Side-chain recognition between a minibinder and ClpS

The starting design was a helical minibinder of 78 residues, modelled against the ATP-dependent Clp protease adapter protein ClpS from Actinomycetes. All structures and binding effects described here were computed, and would need testing by experiment.

Target sequence: MSTYPNLEAPPLSSAETHQQVSLSQQSMPESERPWQTVVWDDPVNLMSYVSFVFQRHFGYTLQHAEDLMLRVHHDGHAIVAEGSREKMEMHVEAMHDYGLWSTLRQAGTP

Starting binder: QLRRLYEAAGLTEAQQAEFARRVRELEERFPMNEGVEREYRRIMEARREAPGGNRPLDAEEAREFYRELEAAFERLAQ

In silico complex, binder last:
């Protein structure tokens, strides 16, 4: 008797629940989904420079900035900030001013 | 996606290894600080503003970029 609720709204206590939270973000009206600043890898950049930019611009700790830098390096990109479109757009422009490759993305986009 | 752009630019594994070594050398010689960051940023902005400056660098362009960084960082150390 428990099969149909799983098809409609899986409970929060399972992997399906985590997927539902992710799917809920994707199903939100466009105006409600947060925006993301994405930084892309450029193999010619110094990794210490990328980390320094994240610390200086975002005020992140060294450890957090290095984690993000390593994600950029190994995964090809990282989401470095999330929030309002206007603020994330300003971050993208700031990253370009630092000489980093960056794009704006809305959360829930594959 | 940026990785596919690098592959399209035709950098060999040997060239990638060369650049990894060059990056390590520069990072060891010139620890990042506000002065080094400013010079790095200045050079990057000049390249971004040049015609075609928003594309991946080929091997010769990357070597010139590292020489420019080194020269600028050495001037700061004097």
């Amino acid at each position: 008797m428990s099969t149909y609720p799983n098809l409609e709204a899986p409970p929060l206590s399972s992997a399906e629940t985590h997927q539902q939270v992710s799917l809920s973000q994707q199903s939100m009206p466009e105006s409600e989904r947060p925006w993301q600043t994405v930084v892309w890898d450029d193999p010619v950049n110094l990794m210490s420079y990328v980390s320094f930019v994240f610390q200086r611009h975002f005020g992140y700790t060294l450890q957090h900035a290095e984690d993000l830098m390593l994600r950029v390096h190994h995964d090809g990109h990282a989401i470095v900030a999330e929030g309002s479109r206007e603020k994330m757009e300003m971050h993208v422009e700031a990253m370009h001013d630092y000489g980093l490759w960056s794009t704006l993305r809305q959360a829930g986009t594959p | 996606q940026l990785r596919r752009l690098y592959e399209a630019a035709g950098l060999t594994e040997a060239q990638q290894a060369e650049f990894a070594r060059r990056v390590r050398e520069l990072e060891e010689r010139f620890p990042m600080n506000e002065g080094v960051e400013r010079e790095y940023r200045r050079i990057m902005e000049a390249r971004r503003e040049a015609p075609g400056g928003n594309r991946p660098l080929d091997a010769e362009e990357a070597r010139e970029f590292y020489r420019e960084l080194e020269a600028a960082f050495e001037r700061l150390a004097q």

The binder sat around a target loop running from D41 to L46 and the helix that followed it. Its second helix met target L46 and S48, its fourth covered target V44, and its first touched target P43. The third helix reached from target F52 and R56, past Y49, to the target segment H96 to G99. This design was the first template, the best sequence so far, on which each candidate was built until a better one replaced it.

The first candidate, Y40->H, was expected to bind about as well as the template. In the third helix, tyrosine had made hydrogen bonds to target N45 and the backbone of L46. The shorter histidine lost these but still lay against target L46 and Y49, while binder E27 gained a hydrogen bond to target S48. The template was kept.

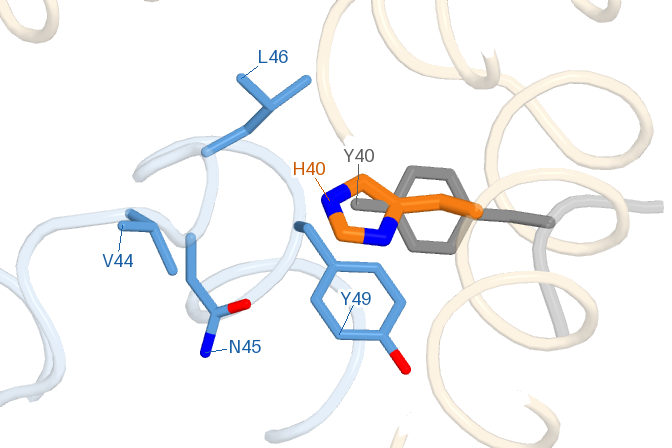
Binder Y40->H is shown with the old side chain in gray, the new one in orange, and target V44, N45, L46 and Y49 in blue. Dashes in these pictures mark polar contacts in a single prediction; some don't hold up in repeat predictions, and the text doesn't count them.

With L2->V, predicted binding was essentially unchanged. This first-helix leucine had only grazed target D41 and W101, and valine merely brushed target W40. Binder E27 again gained a hydrogen bond to target S48, without evident benefit.

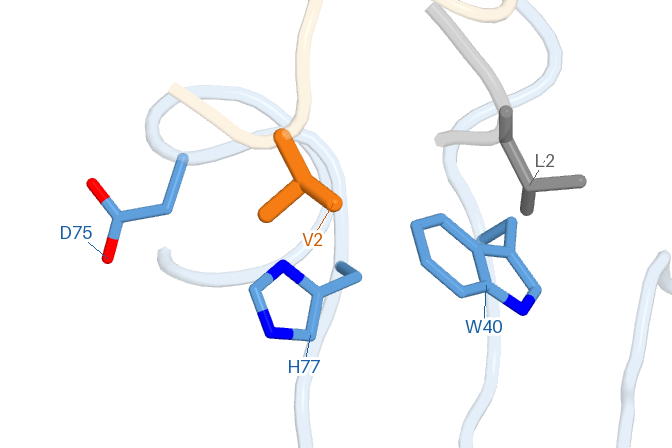
L2->V is shown near target W40, D75 and H77, with the old binder laid onto the new pose.

Y6->G left the design about as likely to bind, by the model. Removing the ring ended this position's contact with target P43, and binder Y40 lost its hydrogen bonds. New packing of binder L11 on target P43, M44 on target V44 and R48 on target H96 may have compensated.

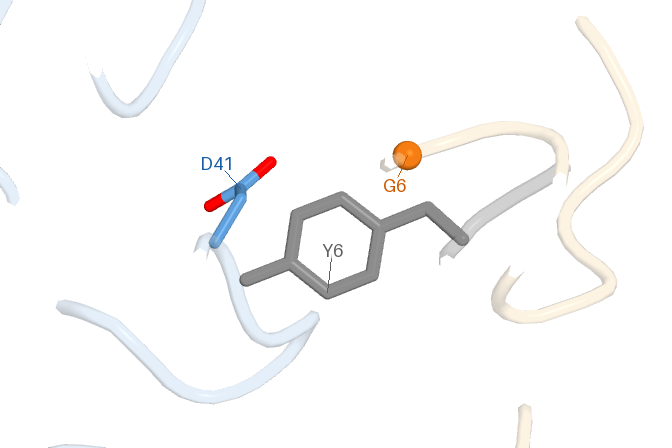
Y6->G is shown near target D41, with the old binder superimposed on the new pose.

The mutation L2->R made no appreciable difference to expected binding. The long arginine lay against target W40, D41 and W101, where leucine had made little contact. Extra contact at this edge apparently counted for little, and the starting design remained the template.

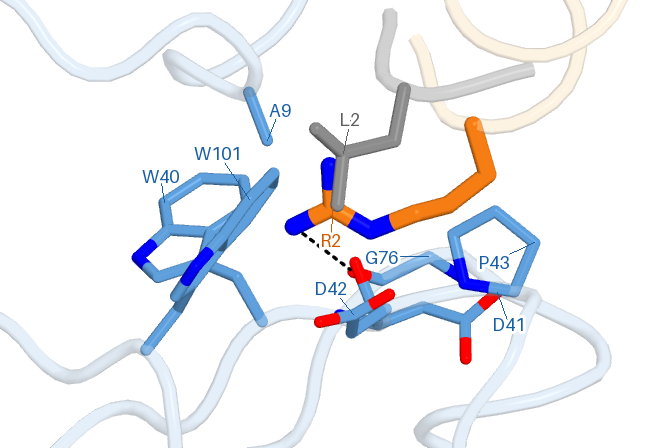
L2->R is shown with target residues including W40, D41 and W101, with the old binder laid onto the new pose.

The double mutant Q1->L/Y40->W was expected to be a weaker binder. Q1 had rested on target W40, and binder Y40 had fitted against target N45, L46 and Y49. The candidate could not be placed reliably. The larger indole may have crowded the target loop, but the effects of the two mutations could not be separated.

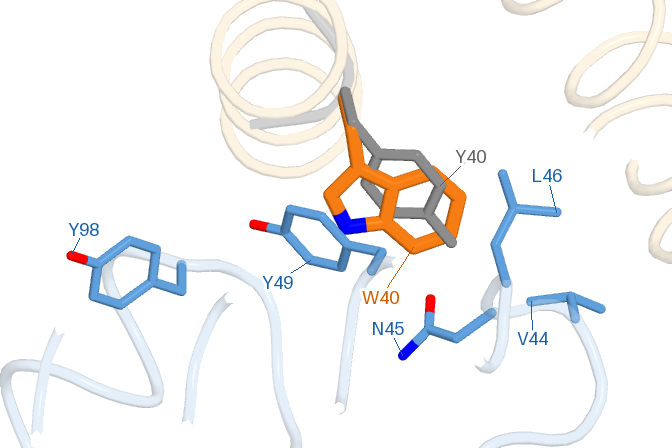
Y40->W is shown near target N45, L46, Y49 and Y98, with the variant laid onto the template's pose.

E45->Q made the design more likely to bind, by the model. In the third helix, glutamate had scarcely reached target D97, whereas glutamine packed against it and hydrogen-bonded to its backbone. An amide can donate a hydrogen bond where a carboxylate cannot, and it probably also relieved repulsion from the aspartate. This candidate became the template.

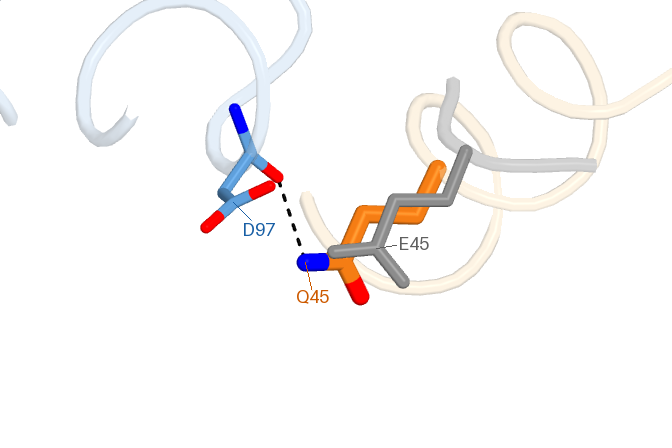
E45->Q is shown beside target D97.

On that template, Y6->F was expected to give a weaker binder. Tyrosine had made only glancing contact with target D41 and P43, yet without its hydroxyl no dependable pose emerged. The contacts did not explain this, particularly as glycine had been tolerated earlier.

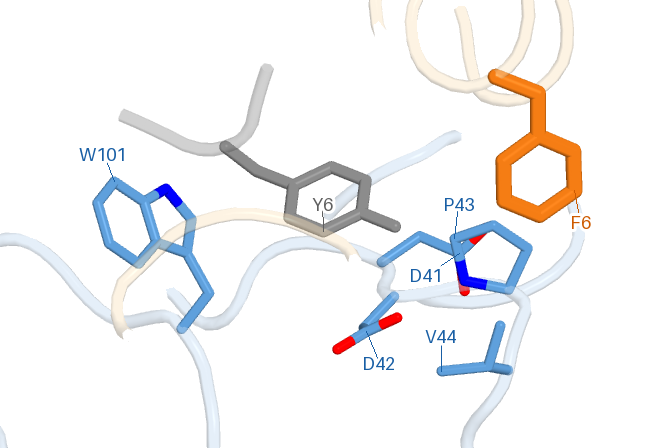
Y6->F is shown near target D41, D42 and P43, with the variant placed on the template's pose.

The candidate L2->A/R4->A was neither more nor less likely to bind, by the model. Neither position held a steady contact with the target before or after, so both side chains appeared dispensable for recognition. The alanines were not carried forward.

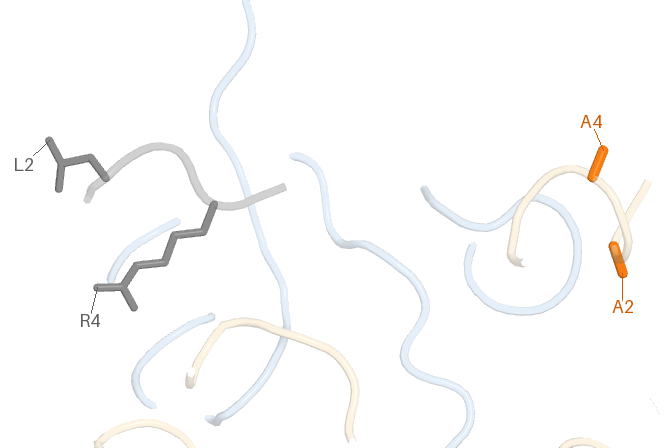
L2->A/R4->A is shown with the old binder laid onto the new pose and no target residue close enough to draw.

Y40->H, now in the presence of Q45, again left expected binding about the same. This time histidine kept the hydrogen bond to the backbone of target L46 and packed against target N45, L46 and Y49, although the hydrogen bond to N45 was lost. Binder F73 also came against target L46. Either ring seemed to serve, and the template retained tyrosine.

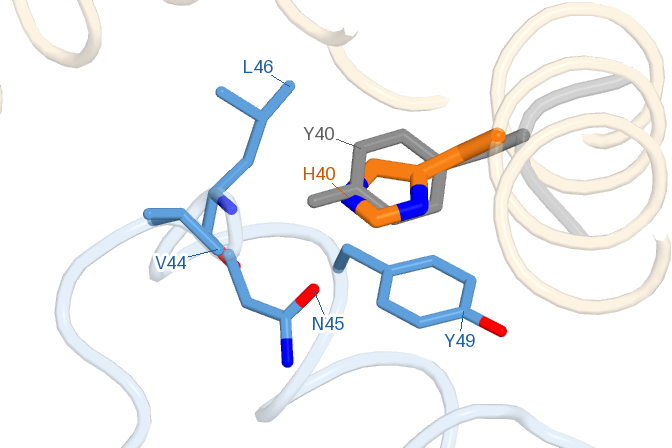
Y40->H is shown among target V44, N45, L46 and Y49.

A weaker binder was predicted for E37->D. From the third helix, glutamate had stretched across target Y49 and F52 to form a salt bridge with target R56. Aspartate yielded no trustworthy pose. Being a methylene shorter, it may have held its charge too near the aromatic rings, and it is also less favorable in a helix.

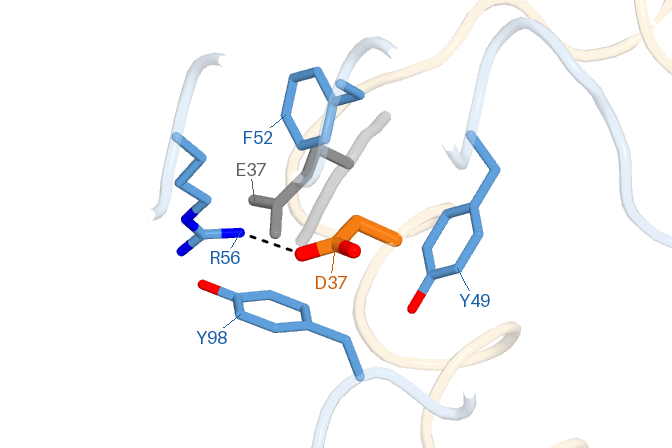
E37->D is shown with target Y49, F52, R56 and Y98.

R41->V was less likely to bind, by the model. Arginine had lain against target Y98, and the valine candidate had no well-defined placement. A short, branched side chain may have failed to reach that ring, or may have unsettled the third helix.

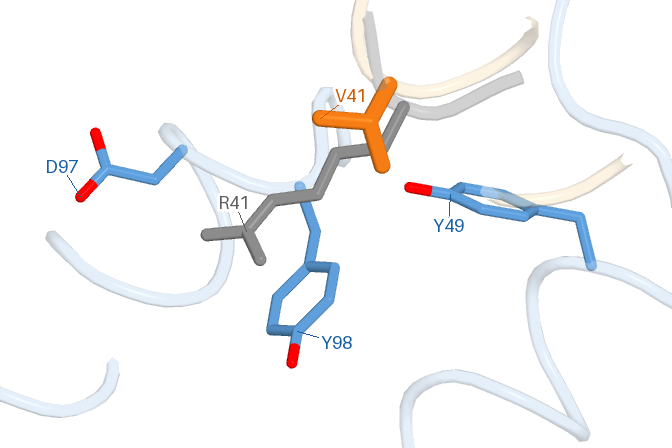
R41->V is shown with target Y49, D97 and Y98.

The mutation E27->D was expected to weaken binding. From the second helix, glutamate had hydrogen-bonded to the backbone of target M47 and S48, at the start of a helix, where exposed amide groups welcome a carboxylate. Aspartate kept a hydrogen bond to the target S48 side chain and contact with L46, but lost the backbone bonds and the packing on S48. It was probably too short to cap the helix, and a new contact between binder L2 and target D41 did not make up the difference.

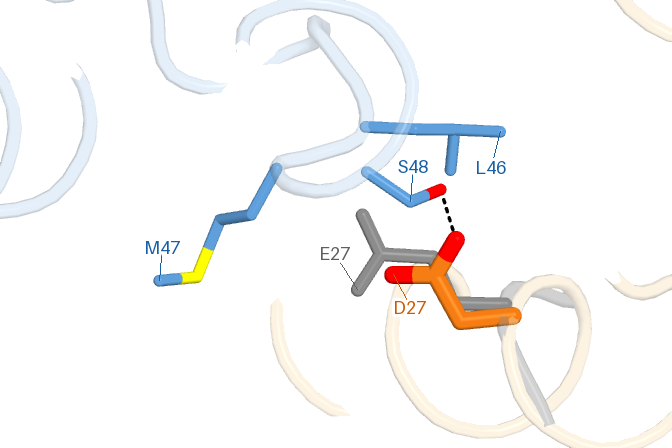
E27->D is shown with target L46, M47 and S48, with the old binder laid onto the new pose.

Together, N33->D/E37->D made binding less likely, by the model. The loop residue N33 had only skimmed target F52, while E37 had engaged target Y49, F52 and R56. No reliable pose was found. Since E37->D had been unfavorable alone, it could have accounted for the result.

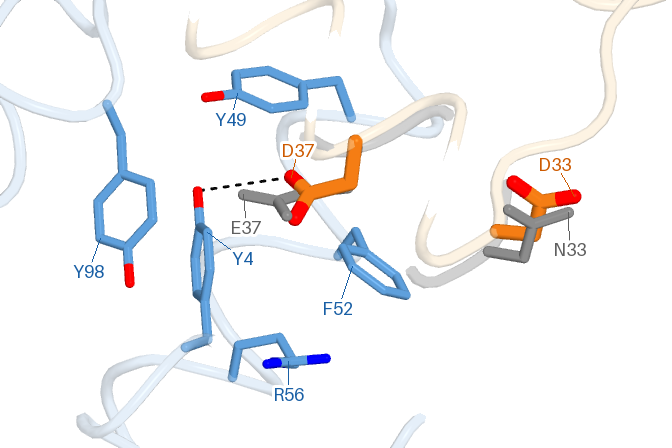
N33->D/E37->D is shown with target residues including Y49, F52 and R56.

M32->W was expected to be a much weaker binder. Methionine had reached from a binder loop to nestle among target S48, Y49 and F52, and its replacement left the pose uncertain. A flexible chain can adapt to such a site, where a broad, rigid indole probably could not fit.

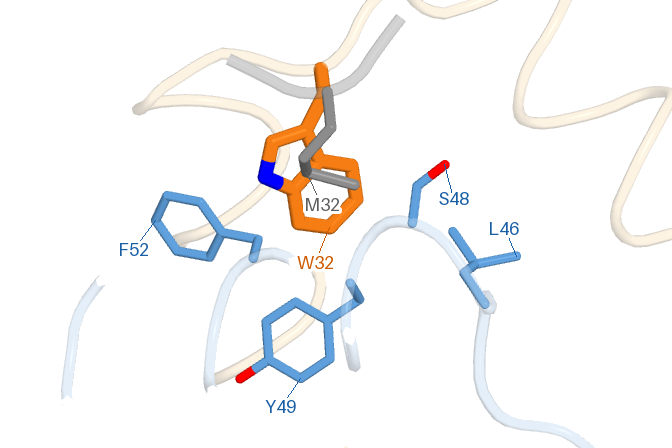
M32->W is shown with target L46, S48, Y49 and F52.

Q45->A lowered the modelled likelihood of binding. Alanine lost both the packing and the backbone hydrogen bond at target D97, and binder E27 no longer packed against target S48. This suggested that glutamine contributed through its own contacts, beyond simply removing a negative charge.

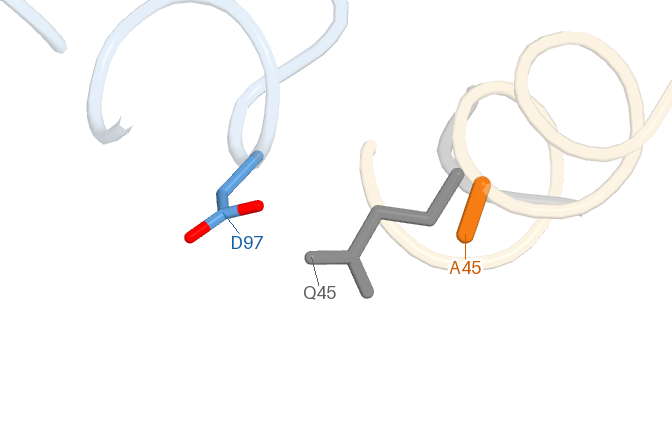
Q45->A is shown beside target D97.

For Y6->L, the expectation was a weaker binder. The light contact of tyrosine with target D41 and P43 gave way to an unresolved pose. Both hydrophobic replacements had thus fared poorly where glycine, on an earlier template, had not, and the contacts offered no clear reason.

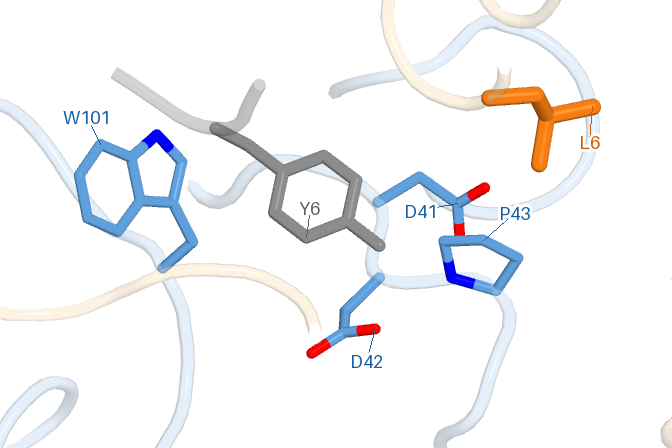
Y6->L is shown near target D41, P43 and W101, with the variant laid onto the template's pose.

E37->A was expected to be a much stronger binder. Alanine gave up the salt bridge to target R56 but stayed against target Y49 and F52. Read alongside the aspartate result, this suggested that the aromatic patch preferred a small nonpolar group to either acid, perhaps because stripping water from a carboxylate cost more than a salt bridge repaid. Alanine's preference for helices may also have helped. This candidate became the template.

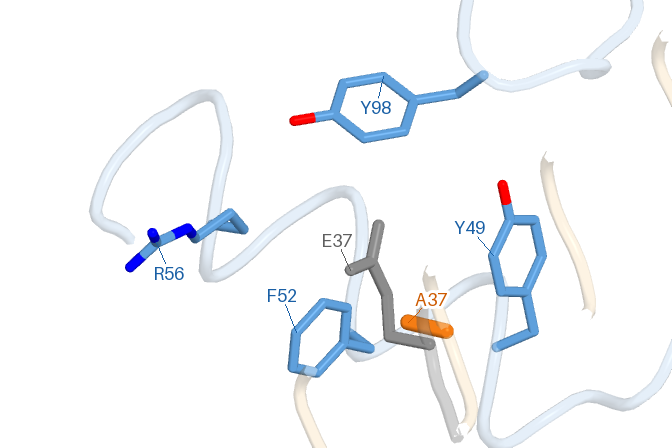
E37->A is shown with target Y49, F52, R56 and Y98.

V23->K/Y40->H was far more likely to bind, by the model, and both mutations were kept. In the second helix, lysine preserved valine's packing on target L46 and added a hydrogen bond to the backbone of target P43. Histidine retained the contacts with target L46 and Y49, and touched N45 without hydrogen-bonding to it. Elsewhere, binder R41 met target Y49, Q45 bonded to the backbone of target H96, and R48 left target H96 for a salt bridge with target D42. The earlier neutrality of Y40->H pointed toward lysine as the cause, but lysine was never tried alone, and the pair may have acted together.

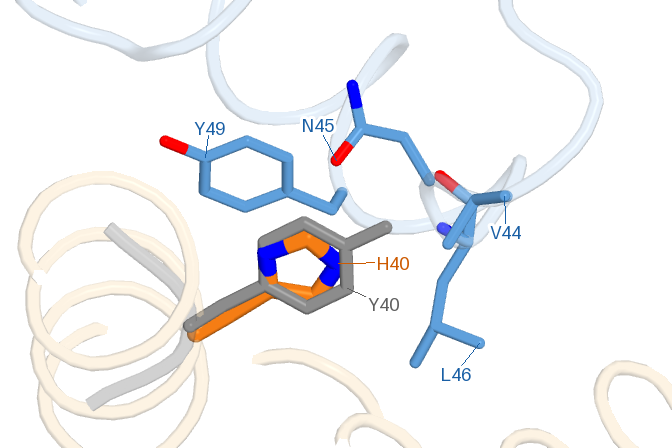
Y40->H, from V23->K/Y40->H, is shown with target V44, N45, L46 and Y49.

The best design overall therefore carried V23->K/E37->A/Y40->H/E45->Q and was expected to be a much stronger binder than the start, with a confidently predicted interface.

Final binder: QLRRLYEAAGLTEAQQAEFARRKRELEERFPMNEGVAREHRRIMQARREAPGGNRPLDAEEAREFYRELEAAFERLAQ

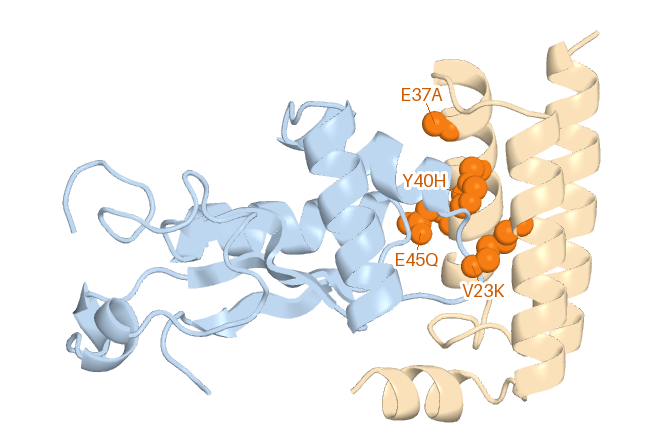
The final complex is shown with the target in pale blue, the binder in pale orange, and side chains that differ from the start as orange spheres.

The predictions favored a binder that combined hydrogen bonds to the ClpS backbone with close nonpolar packing. The polar positions called for reach and the right partner: glutamate at 27 for target M47 and S48, glutamine at 45 for target H96 and D97, and possibly lysine at 23 for target P43. The target's aromatic surface of Y49, F52 and Y98 was best served by flexible methionine at 32, small alanine at 37 and long arginine at 41, with histidine or tyrosine at 40. The fourth helix covered target V44 and L46, though it was never varied, while binder positions 2 and 4 mattered little. The predictions disfavored tryptophan at 32, acids at 37, glutamate or alanine at 45, shorter side chains at 27 and 41, and phenylalanine or leucine at 6.